Mutating a minibinder against peptidyl-prolyl cis-trans isomerase C

The target is peptidyl-prolyl cis-trans isomerase C.

Target sequence: MSKAAARHILVATEAKCLDLKKQIENGTDFAELARKHSTCPSGKQGGALGTFGRGQMVPEFDQVVFSAPVGEVQMVQTQFGYHLVEVTHRAD

Starting binder: SARLRAALRMMGLFINPDTAEGRRLMREIDRIAEEFERAGDTPEVVRKFRRLLREFLPFARRRERELERQ

Backbone model:
């Protein structure tokens, strides 16, 4: 049974999401940006979402979490807004 | 549907319960989830979720602005 741990930053607009992604690419700490900008309560824990299985998140989020390279930040849009997502651990 | 079940779970993770508006949204999520478990993806359940989503987006934008002032 596949399991993944991920962290994310949730923001309302694509422009904000792209700006934060650029900051991460330039060396700013992901967890710091999650604490400052994420609208999700997980932002208080650096964006950590804990561990979850396939199908627990909406398909576009699930697909990223179960296919992206561990440690690589991906941008994904869901009906809730724009996410920067990093898989921190995956076991299959 | 599997998408609606996942969406209800995710919205519940994304609501800050420290505000009265957040607690109200959480209660509404719980009511819709209960109806979904009982009746499935009826047009009424889907409509209620879409209405709730329209409330979530402005709520999230207000939260984002609050964070930027800190």
């Amino acid at each position: 049974m596949s399991k993944a741990a991920a962290r994310h930053i949730l923001v309302a607009t694509e422009a904000k999401c792209l700006d934060l992604k650029k900051q991460i690419e330039n060396g700013t700490d992901f967890a710091e940006l999650a604490r400052k900008h994420s609208t999700c309560p997980s932002g208080k824990q650096g964006g950590a979402l804990g561990t979850f299985g396939r199908g627990q998140m909406v398909p576009e989020f699930d697909q990223v979490v179960f296919s992206a390279p561990v440690g690589e930040v991906q941008m994904v849009q869901t009906q809730f807004g724009y996410h920067l997502v990093e898989v921190t651990h995956r076991a299959d | 549907s599997a998408r609606l079940r996942a969406a209800l779970r995710m919205m519940g993770l994304f609501i800050n319960p420290d505000t009265a508006e957040g607690r109200r949204l959480m209660r509404e999520i719980d009511r819709i989830a209960e109806e979904f478990e009982r009746a499935g993806d009826t047009p009424e359940v889907v409509r209620k979720f879409r209405r709730l989503l329209r409330e979530f987006l402005p709520f999230a934008r207000r939260r984002e602005r609050e964070l930027e002032r800190q």

Every structure and binding outcome here comes from computation rather than experiment.

Problem. Each mutant is built on and compared with the reference, the best design so far, initially the starting binder. Binder R63, in helix 3, rests against target T39. Is R63Q predicted to be favourable or unfavourable for binding?

Solution. Unfavourable. Q63 finds no lasting partner, and binder R3 leaves target V58. Glutamine is probably too short to lie along the T39 loop as arginine does. The reference stands.

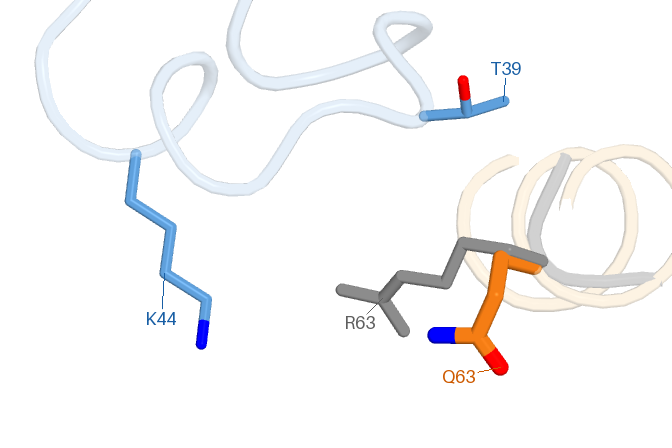
R63Q near target T39 and K44, with the old side chain gray, the new one orange and target residues blue. Each close-up shows one of several predicted models, with close polar atoms joined by dashes; a bond that most other predictions lack is treated as absent in the text.

Problem. Binder E68, near the end of helix 3, forms a salt bridge with target K16. Predict the consequence of E68L for target engagement.

Solution. Probably much weaker engagement. L68 makes no stable contact, and binder R3 again leaves V58. Leucine cannot pair with lysine's positive charge, which likely explains the drop. We keep E68.

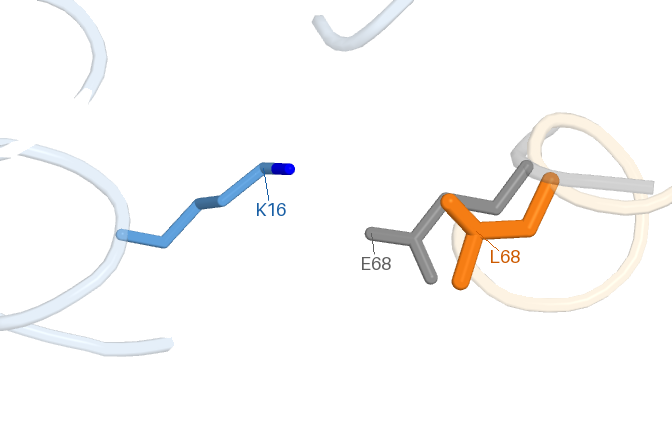
E68L beside target K16.

Problem. In helix 3, binder F56 leans on target F80, and binder L67 on target H37. If we make F56I/L67T, do we lose predicted affinity?

Solution. Yes, it falls steeply, and we discard the mutant. No reliable bound arrangement emerges. Both replacements are smaller and branch near the backbone, which can impair packing and helix stability, but either could be responsible.

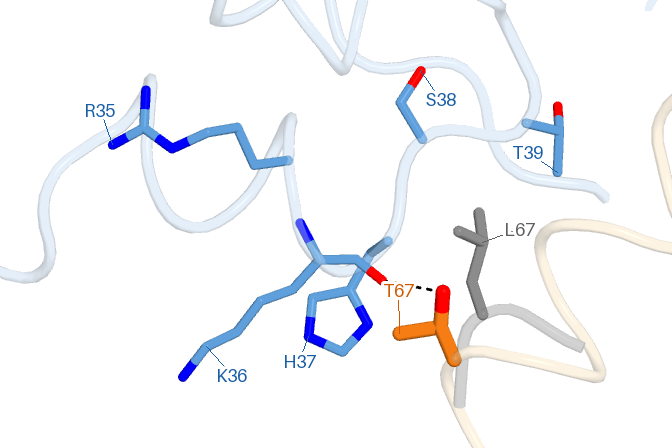
L67T alongside target R35 through T39.

Problem. Binder L57, in helix 3, also touches target F80, while binder L67 meets target H37. Verdict on L57Q/L67N?

Solution. Detrimental in the model, so neither is kept. Q57 hydrogen-bonds to the backbone of target Q79, while N67 touches target K36 and hydrogen-bonds to the backbone of H37 and S38. These bonds apparently fail to repay the lost leucine packing, perhaps because polar groups must shed water to form them.

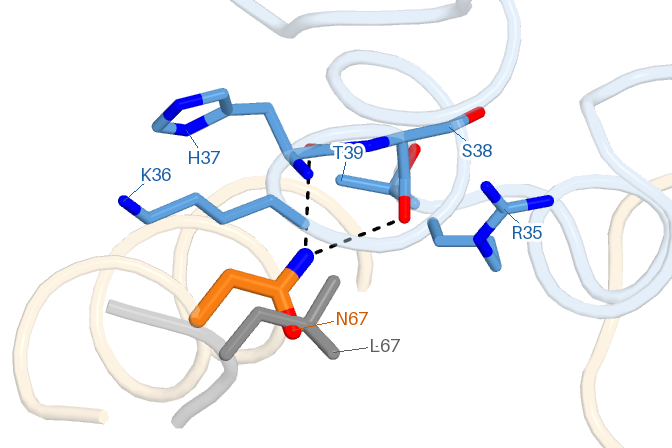
L67N alongside target R35 through T39.

Problem. Binder R9, in helix 1, lies against target Q56 and hydrogen-bonds to its backbone. State whether R9N should be favourable or unfavourable for binding.

Solution. Strongly unfavourable, by prediction. N9 retains the hydrogen bond but not the packing. Binder L13 gains contact with target M57, while binder R3 loses V58. Arginine's long chain seems to supply something the bond alone cannot, and R9 stays.

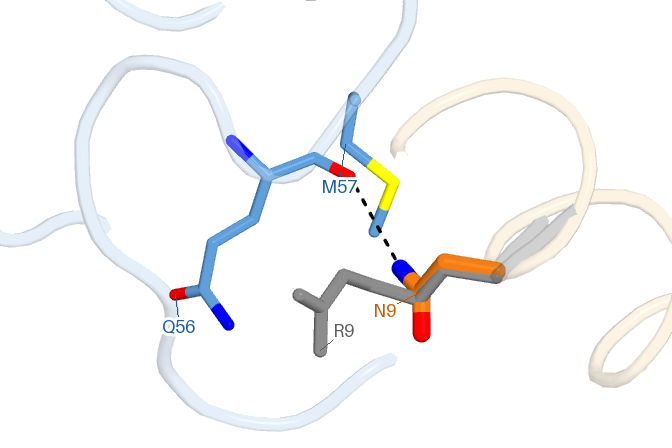
R9N near target Q56 and M57.

Problem. Binder F14, in helix 1, nestles among target H8, L10, C40, F80 and H83. Binder E64, in helix 3, touches target A12 and T39. What does F14L/E64D do to predicted engagement?

Solution. It weakens, and the reference holds. L14 no longer reaches either histidine, and D64 retains only T39. Elsewhere, binder L13 picks up M57 and R3 drops V58. Both new side chains have less reach, but this pair cannot tell us which loss matters.

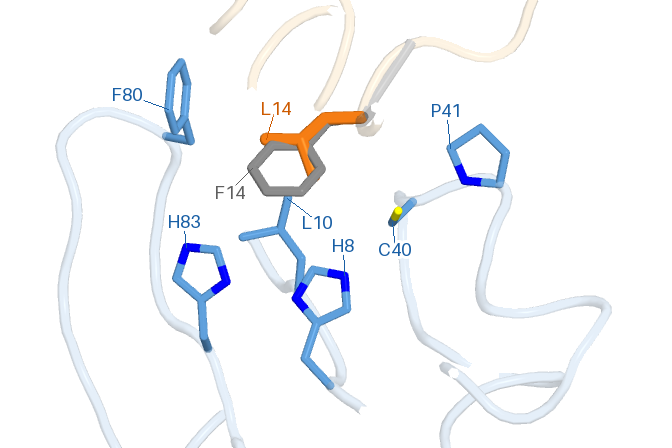
F14L among target H8, L10, C40, P41, F80 and H83.

Problem. Binder F49, in helix 3, only grazes target Q79. If we make F49Y, do we lose affinity?

Solution. No, we are predicted to gain it, and this mutant becomes the reference. Y49 packs against Q79 and hydrogen-bonds to it, while binder R3 gives up its own bond to Q79 and its contact with V58. The added hydroxyl probably suits the glutamine's amide without sacrificing the ring.

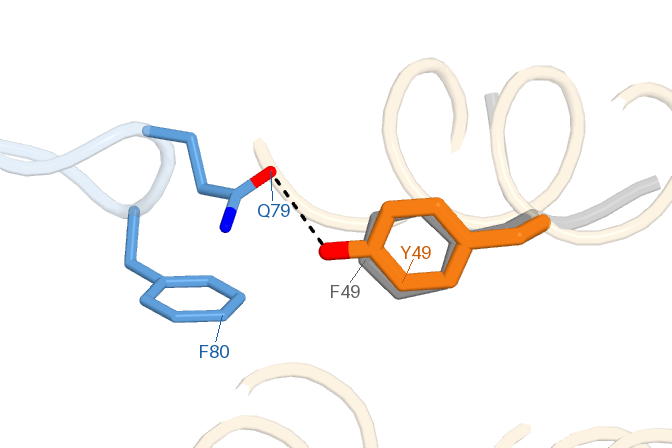
F49Y near target Q79 and F80.

Problem. In helix 1, binder A7 skims target V58, Q79 and F80, and binder M10 sits against target M57, V58, F61 and F80. Verdict on A7V/M10V?

Solution. Very detrimental in the prediction, which cannot place the binder with confidence. Valine may crowd position 7, underfill the hydrophobic pocket around position 10, or both. Neither mutation is retained.

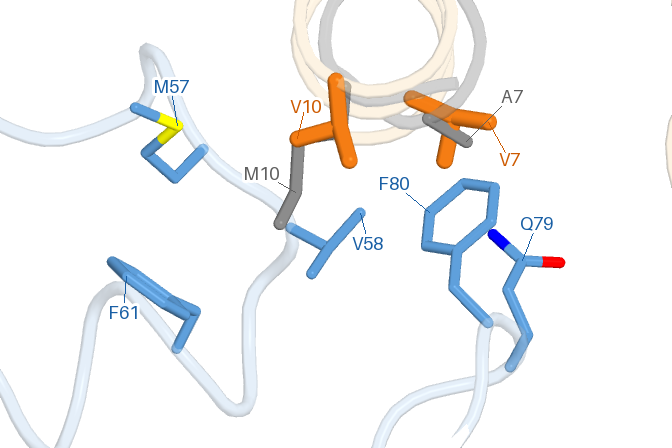
A7V and M10V with target M57, V58, F61, Q79 and F80.

Problem. Binder R61, in helix 3, contacts target A12. Is R61E expected to be favourable or unfavourable for binding?

Solution. Neither; it looks neutral, and the reference is unchanged. E61 only brushes A12. Alanine has no charge to pair with, which may be why reversing this one matters so little.

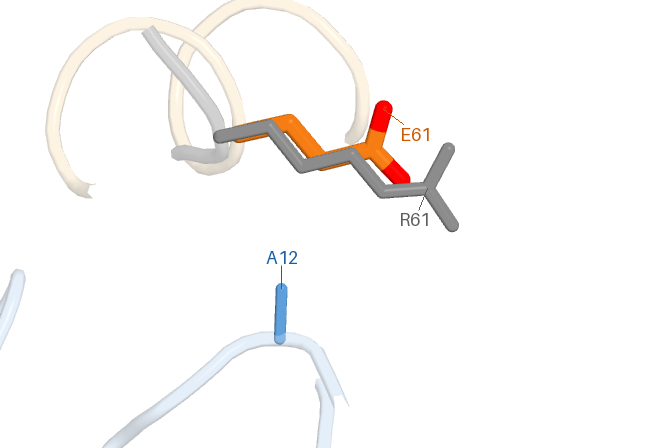
R61E beside target A12.

Problem. Binder R3, in helix 1, touches target P59 and forms a salt bridge with target E60. Binder F56 rests on target F80. Predict the consequence of R3N/F56W for engagement.

Solution. Probably no change, so we keep the reference. N3 holds P59 without the salt bridge. W56 keeps F80 and reaches target L10, while binder L57 loses F80. A larger aromatic seems acceptable here, although gains and losses may be cancelling.

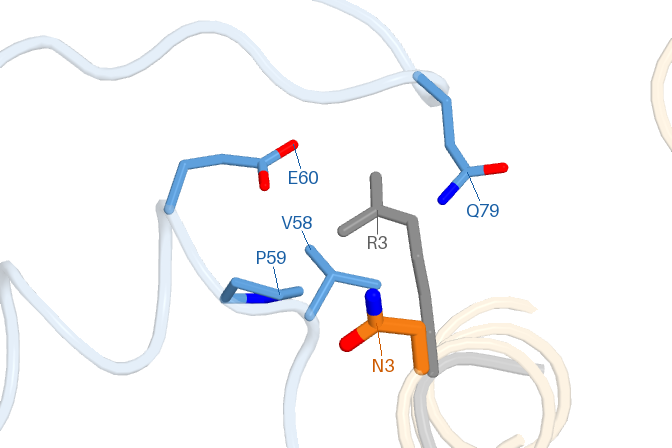
R3N near target V58, P59, E60 and Q79.

Problem. Binder M11, in helix 1, and binder F56 both press on target F80. Does M11I/F56H cost us predicted affinity?

Solution. Yes, a great deal, and no trustworthy complex is found. Isoleucine is less adaptable than methionine and histidine more polar than phenylalanine, so either could spoil the hydrophobic cover over F80. The reference stays.

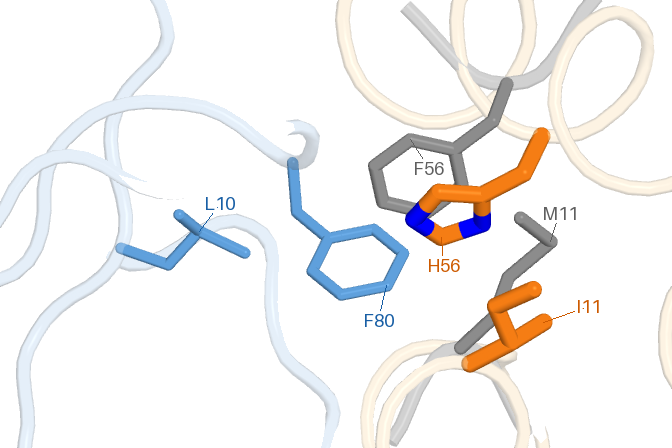
M11I and F56H with target L10 and F80.

Problem. In the reference, binder R9 packs against target Q56, and binder F56 against target F80. Verdict on R9I/F56L?

Solution. Predicted to be highly detrimental, and not adopted. I9 hardly reaches Q56. L56 still meets F80, but binder L57 loses it and binder Y49 stops packing against target Q79. Since R9N alone does badly, shortening position 9 could suffice, though losing the ring at 56 may contribute.

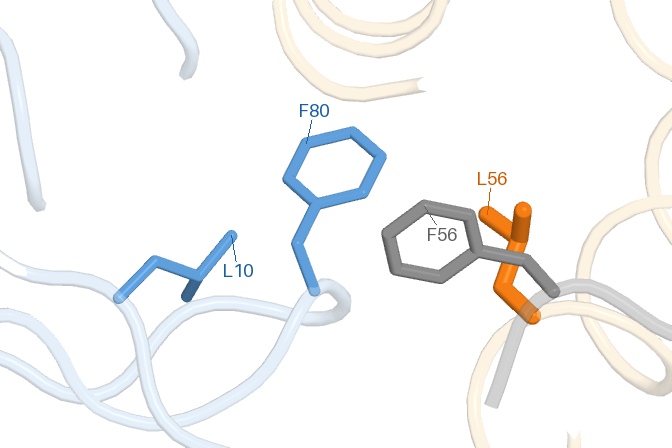
F56L near target L10 and F80.

Problem. Binder F14 contacts target H8, L10, C40, F80 and H83, while binder A60, in helix 3, scarcely meets target T39. State whether F14L/A60N should be favourable or unfavourable.

Solution. Favourable in the model, and both mutations enter the reference. N60 packs against T39 and hydrogen-bonds to it. L14 again loses the histidines, binder R3 loses its salt bridge to target E60, and binder A6 leaves target V58. Pairing an amide with threonine is a plausible source of the gain, but neither mutation is tested alone. F14L can evidently belong to a better design, which casts some suspicion on E64D earlier.

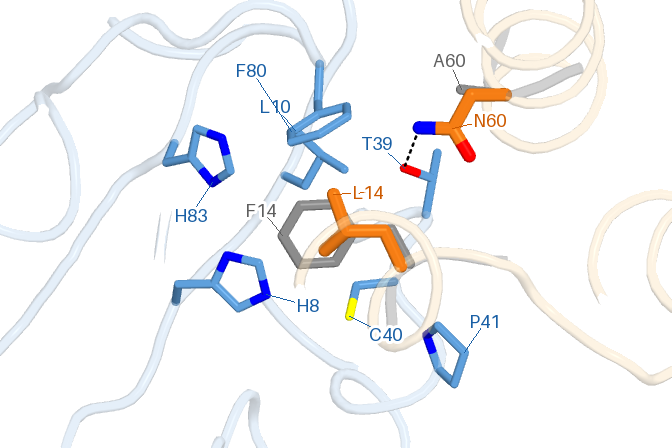
F14L and A60N with target H8, L10, T39, C40, P41, F80 and H83.

Problem. In helix 3, binder V46 has no regular contact with the target, and binder R61 touches target A12. Predict the consequence of V46R/R61E for engagement.

Solution. Probably stronger engagement, and this mutant is the new reference. R46 still has no lasting target partner and E61 just grazes A12, so the contacts do not explain the gain. R61E alone looks neutral on an earlier reference, hinting at V46R or the combination.

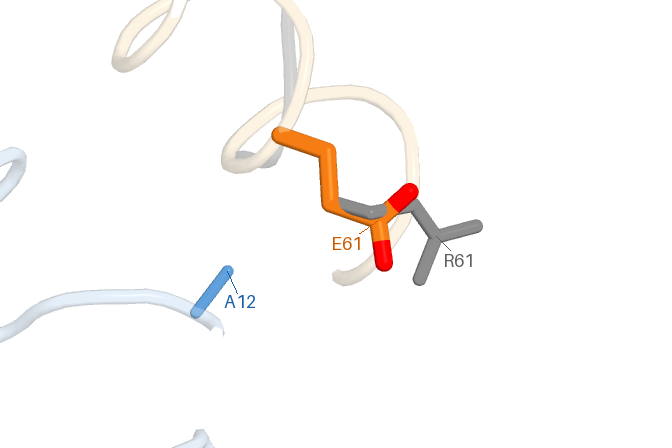
R61E next to target A12.

Problem. Binder M10 lies among target M57, V58, F61 and F80, and binder N16, in the loop after helix 1, touches target P41. If we make M10E/N16H, do we lose affinity?

Solution. Yes, predicted affinity falls sharply, so both are dropped. E10 hydrogen-bonds to the V58 backbone but loses F61, and H16 adds target C40 and K44. Binder E64 and L67 gain packing on target A12 and T39 respectively, while the salt bridge from binder D18 to K44 breaks. Burying a charge in a hydrophobic pocket is a likely cost, though the broken bridge may matter too.

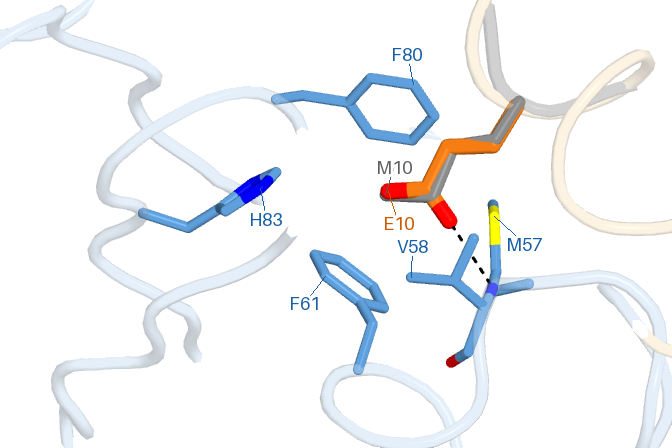
M10E among target M57, V58, F61, F80 and H83.

Problem. Binder L13, in helix 1, rests on target M57. Verdict on L13Q?

Solution. Neutral, by prediction, and L13 remains. Q13 makes only glancing contact with target C40, P41 and M57, suggesting that leucine's packing here contributes little.

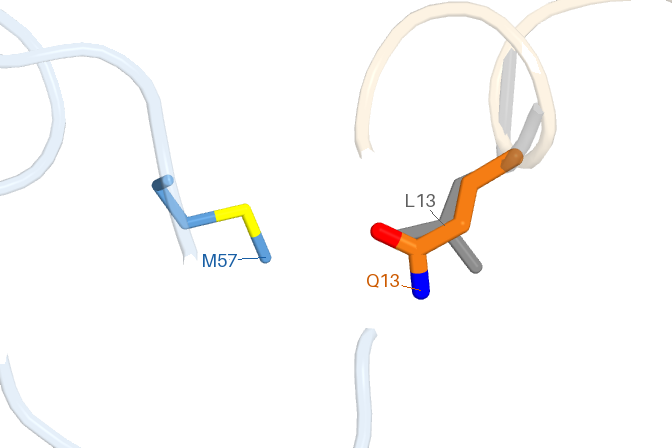
L13Q beside target M57.

The best design overall carries F14L/V46R/F49Y/A60N/R61E. It has a confidently modelled interface and is predicted to bind far better than the starting binder.

Final binder: SARLRAALRMMGLLINPDTAEGRRLMREIDRIAEEFERAGDTPEVRRKYRRLLREFLPFNERRERELERQ

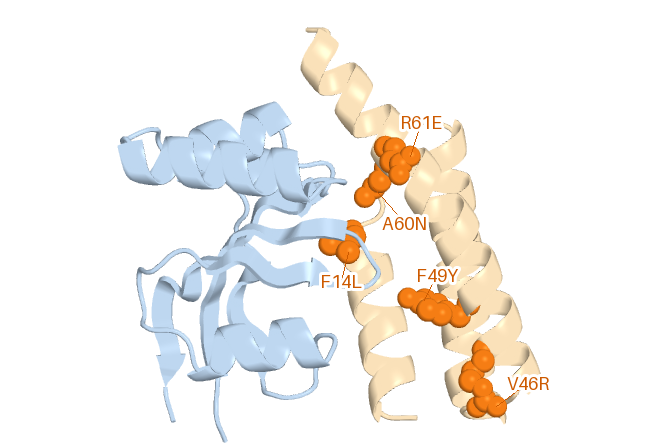
The final complex, with the target pale blue, the binder pale orange and side chains that differ from the start as orange spheres.

The predictions favour a hydrophobic core around target F80, supplied by binder M10, M11, L14, L53, F56 and L57. Flexible, uncharged M10 also reaches target M57, V58 and F61. Position 56 appears to need a large hydrophobic ring, phenylalanine or possibly tryptophan, while leucine can serve at 14. Much of this evidence comes from paired mutations, so individual roles remain inferences.

Around that core, the models favour a tyrosine at binder 49 bonding to target Q79, long arginines at 9 and 63 against target Q56 and T39, and glutamate at 68 opposite target K16. The best design also sets N60 against target T39, L67 against target H37 and D18 against target K44. Binder positions 13 and 61, and perhaps 3, look more forgiving. The changes to avoid, on these predictions, are shortening the arginines at 9 and 63, removing the charge at 68, putting charged or beta-branched side chains into the core, and trading leucine packing for hydrogen bonds.